Mutational analysis of a minibinder against Shewanella ApaG

The site on the Shewanella protein ApaG posed a problem of mixed chemistry: a helical binder had to fit a surface built largely of β-strands, where apolar side chains lay among polar and charged ones. All structures and changes in binding described here were predicted by computation, and none was checked experimentally.

Target sequence: MSFPIDSIKIKVESHFLAQQSSLLEGKYVFSYTVTIVNLSDINVTLKSRHWIITDANGAESQVKGPGVVGETPTIAPNNAYQYTSGTVFETPVGFMHGRYTMESGLGETFEASIPSFRLAMPGVMQ

Starting binder sequence: MNEDNFLSKEIFLFIILIVILQILKKEIKRDIKEIENEEFKKEYKIIENEIDQLEKKLKEYFI

Modelled complex:
Amino acid sequence: MSFPIDSIKIKVESHFLAQQSSLLEGKYVFSYTVTIVNLSDINVTLKSRHWIITDANGAESQVKGPGVVGETPTIAPNNAYQYTSGTVFETPVGFMHGRYTMESGLGETFEASIPSFRLAMPGVMQ
Amino acid sequence: MNEDNFLSKEIFLFIILIVILQILKKEIKRDIKEIENEEFKKEYKIIENEIDQLEKKLKEYFI
Repeated sequence: MSFPIDSIKIKVESHFLAQQSSLLEGKYVFSYTVTIVNLSDINVTLKSRHWIITDANGAESQVKGPGVVGETPTIAPNNAYQYTSGTVFETPVGFMHGRYTMESGLGETFEASIPSFRLAMPGVMQ
Repeated sequence: MNEDNFLSKEIFLFIILIVILQILKKEIKRDIKEIENEEFKKEYKIIENEIDQLEKKLKEYFI
């Protein structure tokens, strides 16, 4: 029986960091907080991440790496893991989505999709 | 003291470093266009590439 991927719930909140941004230099800094909930009855371990990042001009980039914020957390059944990281855009609006590569406590590797979320300076109507 | 709209000091410092590298890269690209001496231009292009590689590594580690 394969791991029920739908049992992994992911949501992301983002915030514009005005004090760390420089509009004169075209640098728009955001924080984003990811919450990962394990609704299964098996441990899951986050192994790596893959971000797809799109700015308001349509320029796309990707970021891949092991873990998140220096960790490869194991999330117990009915528990959650939360982390905050940051990114910088050259436009006041952008989007991120991606996936985590995860491993179940039974050794099955699977991917959990990260829902697309908008990162926007307040007052932008896009 | 935690603030909801503030990155941890460690992650914030890395974001600042990424921004500084991006600004430096833009300035070096601009300078390369005005350099006529080929040996100096070659040295500036090496520095530009090193900055670009460091920026990519920081992004892969922290974003």

Each variant was compared with its parent, the best design up to that point. Mutations always refer to the binder.

1. Changing Gln22 to Met and Phe62 to Tyr was predicted to tighten binding. In the first helix, Gln22 had hydrogen-bonded to target Lys27, whereas Met22 lay against target Lys27, Val88 and Glu90. Tyr62, in the second helix, kept the backbone hydrogen bond to target Ser85. Broader packing by the flexible, apolar methionine may have helped, although neither mutation was tested alone. This variant became the parent.

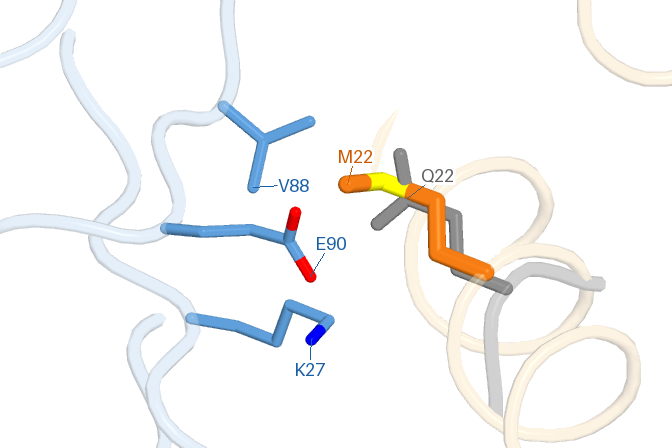
Gln22 to Met beside target Lys27, Val88 and Glu90, with the old side chain gray, the new one orange and target residues blue. Dashes in these pictures mark polar contacts in a single prediction; the text goes by what most predictions agree on, which may be fewer bonds.

2. In the Ile11 to Val variant, predicted recognition of the target was essentially intact. The shorter first-helix side chain still touched target Ser85 but no longer reached target Val69, and binder Ile15 lost target Val29. These contacts appeared dispensable here. The parent was retained.

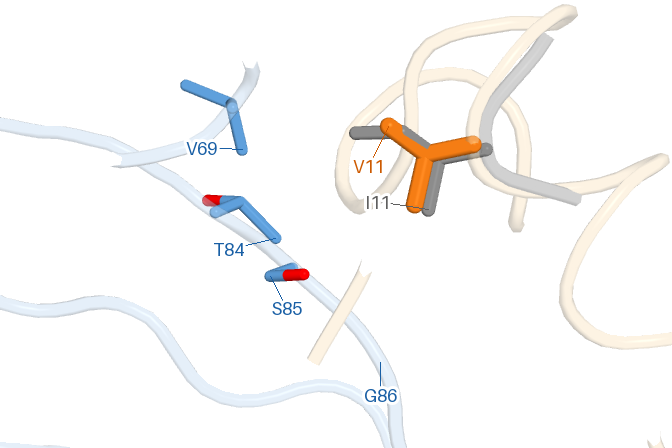
Ile11 to Val with target Val69, Thr84, Ser85 and Gly86.

3. The variant combining Ile15 to Leu with Ile63 to Val was expected to bind far more strongly. Leu15, in the first helix, added target Thr87 to its contacts with Val29 and Gly86. The binder's terminal Val63 still rested on target Val63 and Thr87, while its backbone hydrogen bonding extended from target Arg49 to Tyr32 and Trp51. Binder Ile18, Lys59 and Tyr61 also gained contacts, although Ile16 lost one. Leucine's different branching and the smaller terminal residue may together have improved seating. Both mutations were carried forward.

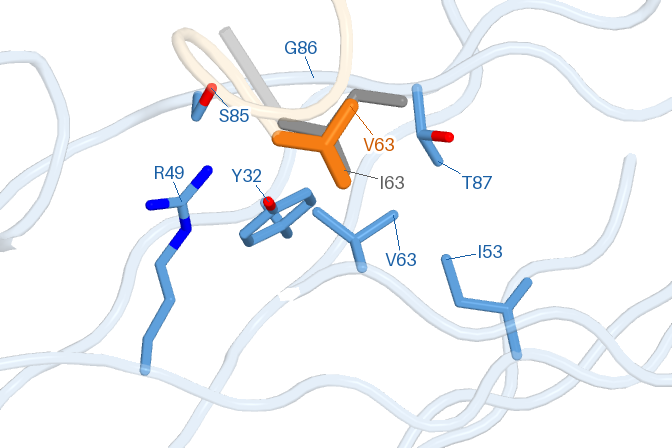
Ile63 to Val with target Tyr32, Arg49, Ile53, Val63 and Ser85 to Thr87.

4. Relative to the parent, Ile11 to Asn with Lys26 to Tyr gave far poorer computed binding. Polar Asn11 touched target Val69 instead of Ser85, and Tyr26 lacked even the lysine's marginal contact with target Glu25. Despite gains at binder Leu7 and Tyr62, Ile18 left target Val88 and the terminus lost its bonds to target Tyr32 and Trp51. Lost hydrophobicity at position 11 or lost charge at 26 could have been responsible. Neither mutation was kept.

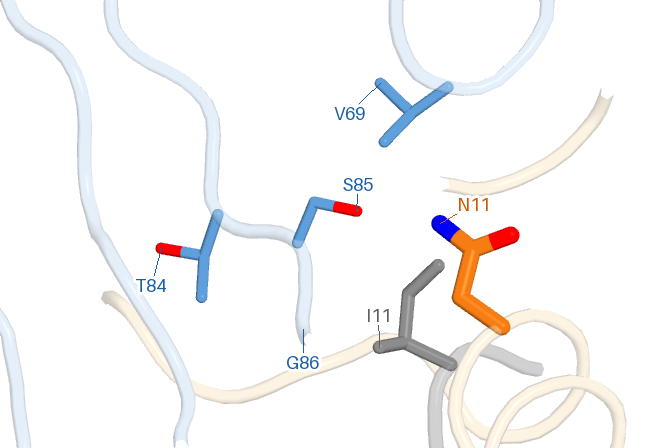
Ile11 to Asn with target Val69, Thr84, Ser85 and Gly86.

5. Introducing Lys26 to Arg was predicted to strengthen binding. Where the first-helix lysine had only grazed target Glu25, arginine formed a salt bridge with it and a hydrogen bond to its backbone. The guanidinium group's reach and multiple donors apparently outweighed the nearby positive charge of target Lys27. This variant became the parent.

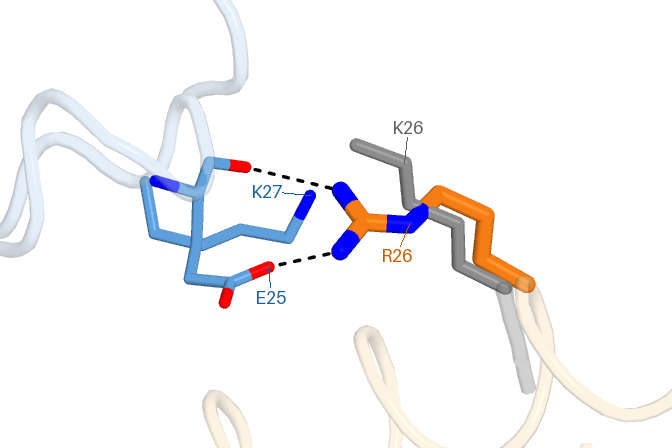
Lys26 to Arg with target Glu25 and Lys27.

6. In the Ile35 to Gly variant, modelled recognition was much poorer. Neither residue made a lasting target contact from this loop between the helices, yet binder Tyr61 lost target Val69 while Leu7 gained target Ser85. Glycine may have loosened the binder's own fold, an explanation the contacts could not establish. The parent was retained.

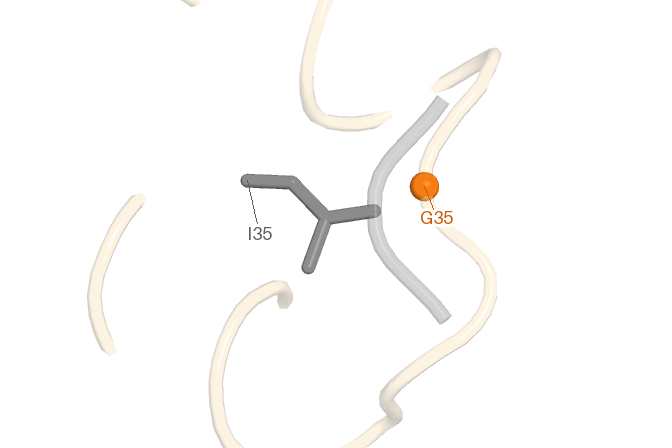
Ile35 to Gly, with no target residue near enough to be drawn.

7. The variant carrying Phe6 to Leu and Glu27 to Arg was expected to bind about as strongly as the parent. Loop position 6 stayed clear of the target. Arg27, in the first helix, gained a salt bridge to target Glu25 as binder Arg26 lost its own, suggesting an exchange with no net benefit. The terminal bond to target Tyr32 also disappeared. Neither mutation was kept.

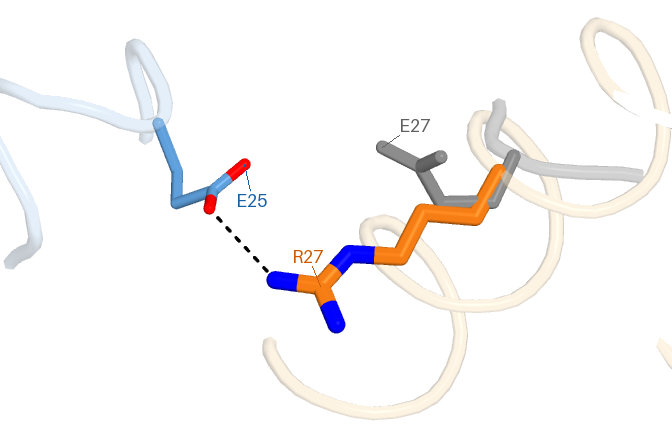
Glu27 to Arg with target Glu25.

8. Against the parent, Asp4 to Trp with Tyr61 to Lys was computed to bind less well. Asp4, in the N-terminal loop, had brushed target Thr33, Gln82 and Thr84, whereas Trp4 found no stable partner. Lys61, in the second helix, gave up the ring's packing on target Val69 and Gly70 for a glancing contact with Arg49. This pair alone could not show which change mattered, and it was discarded.

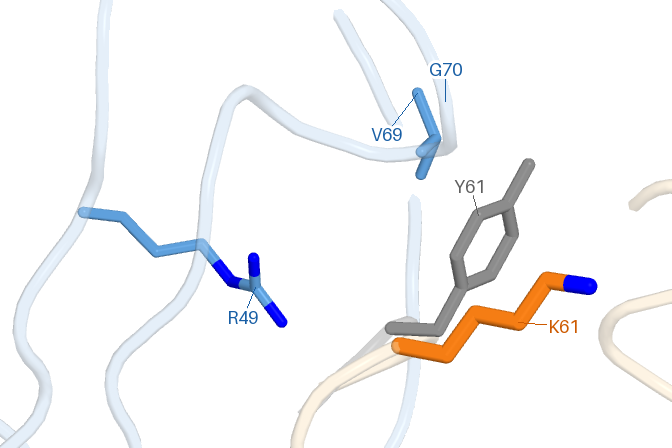
Tyr61 to Lys with target Arg49, Val69 and Gly70.

9. Adding Glu27 to Arg and Ile47 to Leu was predicted to weaken binding greatly. Arg27 again paired with target Glu25, and second-helix position 47 remained off the interface. However, binder Lys59 lost its backbone bond to target Arg49, and Tyr61 left target Val69 and Gly70. Altered packing within the binder may have displaced that helix end. The parent was retained.

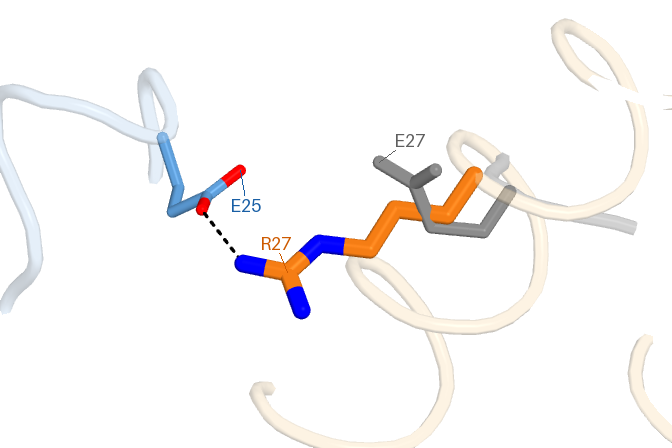
Glu27 to Arg alongside target Glu25.

10. With Asp4 to Trp and Glu27 to Arg, predicted recognition was far poorer. Trp4 again forfeited the aspartate's light contacts, while Arg27 bridged to target Glu25. These small contact changes did not explain so large a decline. Neither mutation was kept.

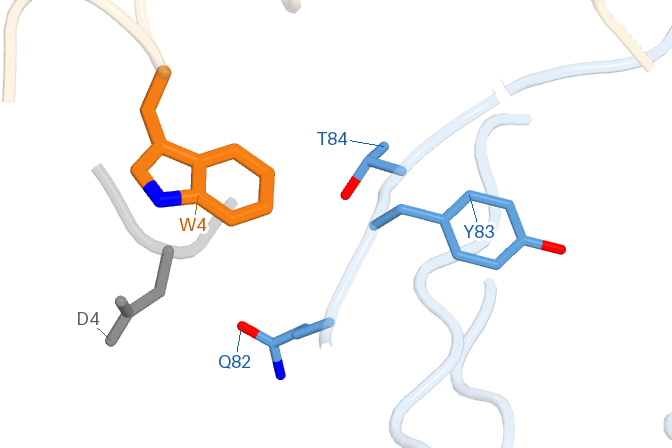
Asp4 to Trp with target Gln82, Tyr83 and Thr84, the old binder superimposed on the new pose.

11. The variant pairing Leu7 to Ala with Glu27 to Arg was expected to bind less strongly. Alanine, in the N-terminal loop, lost leucine's contact with target Ser31, presumably because it was too short. Arg27's bridge to target Glu25 did not compensate, nor did new contacts from binder Phe12 and Ile16 to target Leu17 and Gln20, respectively. The parent was retained.

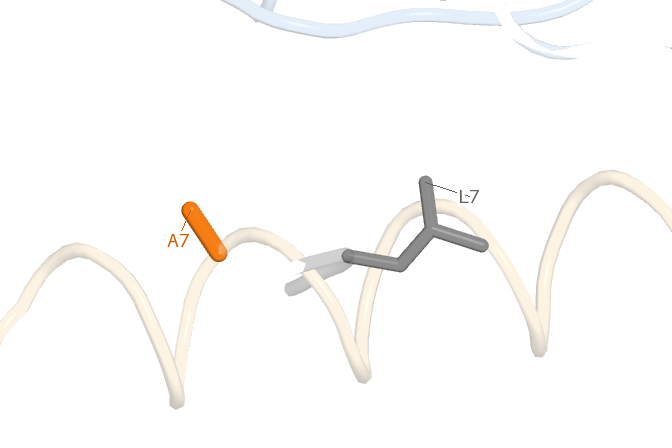
Leu7 to Ala, with the old binder superimposed on the new pose and no target residue within drawing range.

12. Compared with the parent, Tyr61 to Lys alone gave equivalent computed binding. Packing against target Val69 and Gly70 again gave way to a faint contact with Arg49. The ring therefore seemed dispensable, which implicated Trp4 in the decline of variant 8. The mutation was not kept.

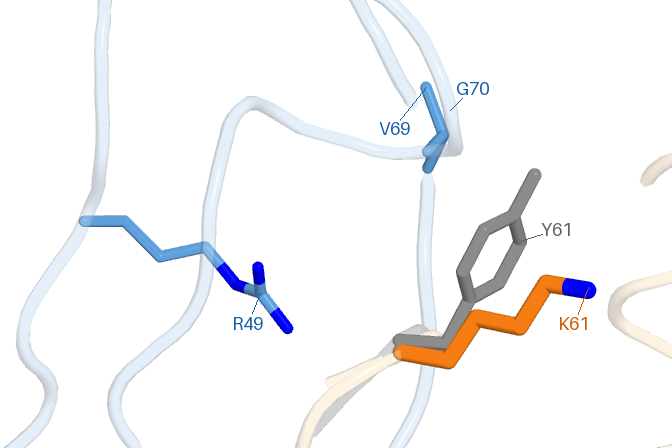
Tyr61 to Lys beside target Arg49, Val69 and Gly70.

13. Introducing Asp4 to Trp and Ile16 to Leu was predicted to make binding much weaker. Trp4 now lay against target Leu17 and Gln20, away from the aspartate's partners, while first-helix position 16 stayed unengaged. Binder Arg26 added packing against target Glu25, but Tyr61 lost its packing and the terminus lost its bond to target Trp51. The bulky indole may have disturbed the pose, although Leu16 could have contributed. The parent was retained.

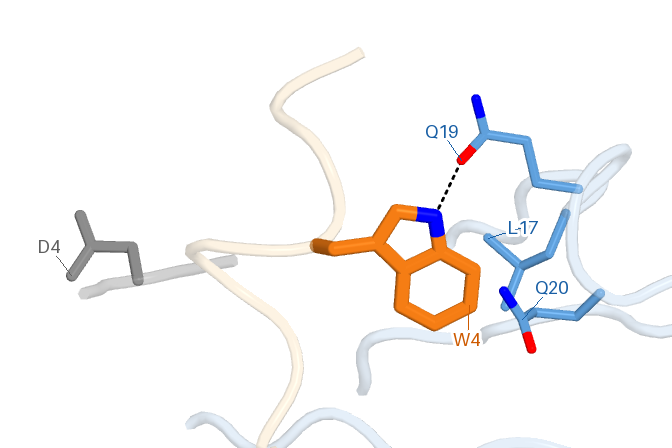
Asp4 to Trp with target Leu17, Gln19 and Gln20, the old binder superimposed on the new pose.

14. With Glu27 to Arg alone, modelled recognition was intact. Neither side chain held a target contact, so the salt bridge seen earlier was not a consistent feature. This pointed to the accompanying mutations as the likelier liabilities in variants 9 to 11. Arg27 was not adopted.

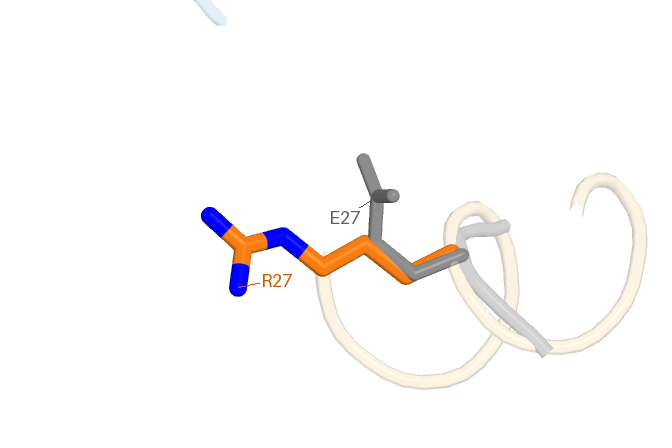
Glu27 to Arg, with no target residue close enough to be shown.

15. The variant combining Ile11 to Val with Ile23 to Thr was expected to bind about as strongly as the parent. Val11 preserved the contact with target Ser85. In the same helix, Ile23 had rested against target Glu25 and Lys27, whereas Thr23 only skimmed Lys27. This charged patch apparently did not require a large apolar residue at position 23. The parent was retained.

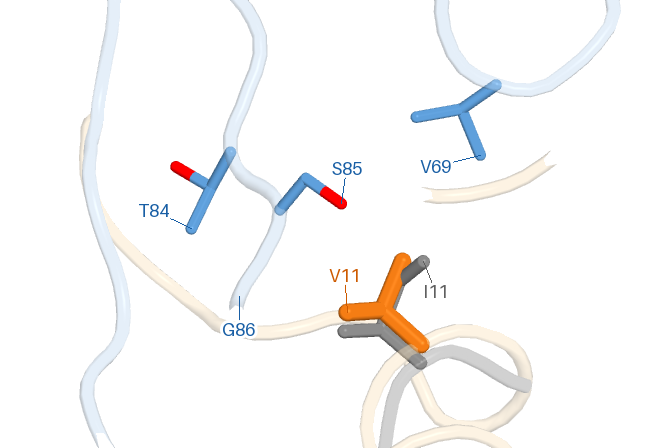
Ile11 to Val beside target Val69, Thr84, Ser85 and Gly86.

16. Relative to the parent, Leu15 to Val with Val63 to Ile gave far weaker computed binding. Val15 no longer reached target Thr87, and the Ile63 backbone kept its bond to target Arg49 but lost Tyr32 and Trp51. Binder Ile18 and Tyr61 lost their packing, although Phe12 and Ile16 gained contacts. This largely reversed the changes of variant 3, again without separating the two positions. Neither mutation was kept.

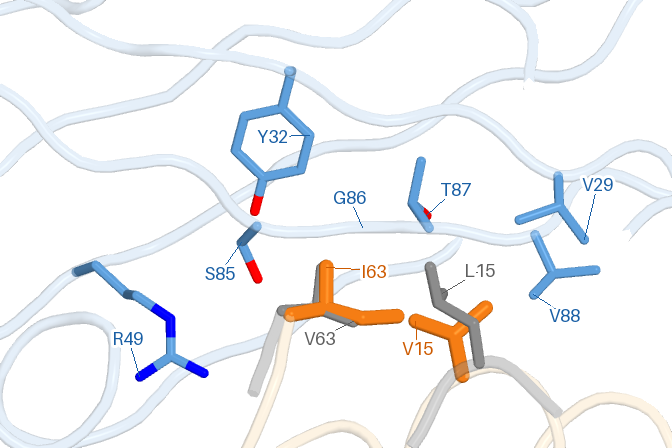
Val63 to Ile and Leu15 to Val with target Val29, Tyr32, Arg49 and Ser85 to Val88.

The best design overall was variant 5, which carried Leu15, Met22, Arg26, Tyr62 and Val63. Its interface was modelled with confidence, and it was predicted to bind far better than the starting design.

Final binder sequence: MNEDNFLSKEIFLFLILIVILMILKREIKRDIKEIENEEFKKEYKIIENEIDQLEKKLKEYYV

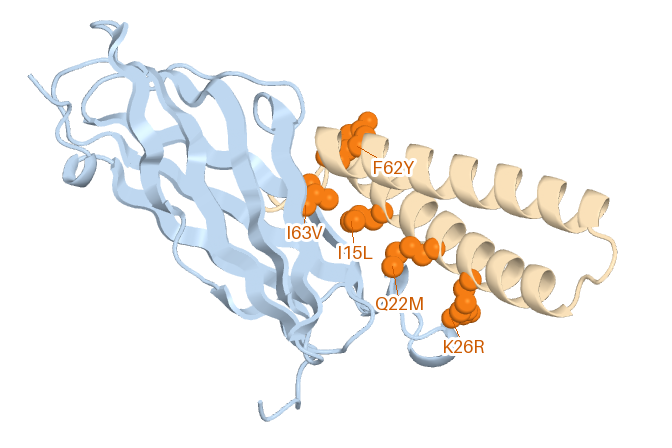
The final complex, with the target pale blue, the binder pale orange and side chains that differ from the start as orange spheres.

The predictions favored an apolar first-helix face, with binder Leu15 over target Val29, Gly86 and Thr87, and Ile18, Val19 and Met22 around target Val88. At the polar edge, they preferred arginine at position 26, paired with target Glu25. Binder residues 59, 60, 62 and 63 supplied backbone hydrogen bonds to target Arg49, Ser85, Tyr32 and Trp51, with a compact terminal valine favored in combination with Leu15. Val11, Thr23, Arg27 and Lys61 were tolerated without benefit.

The predictions argued against glycine at binder position 35 and, from combined mutations only, against Trp4, Ala7, Leu47, Asn11 with Tyr26, and Val15 with Ile63. They thus favored preserving the N-terminal Asp4 and Leu7, along with the isoleucines at 35 and 47 that may support the fold from outside the interface.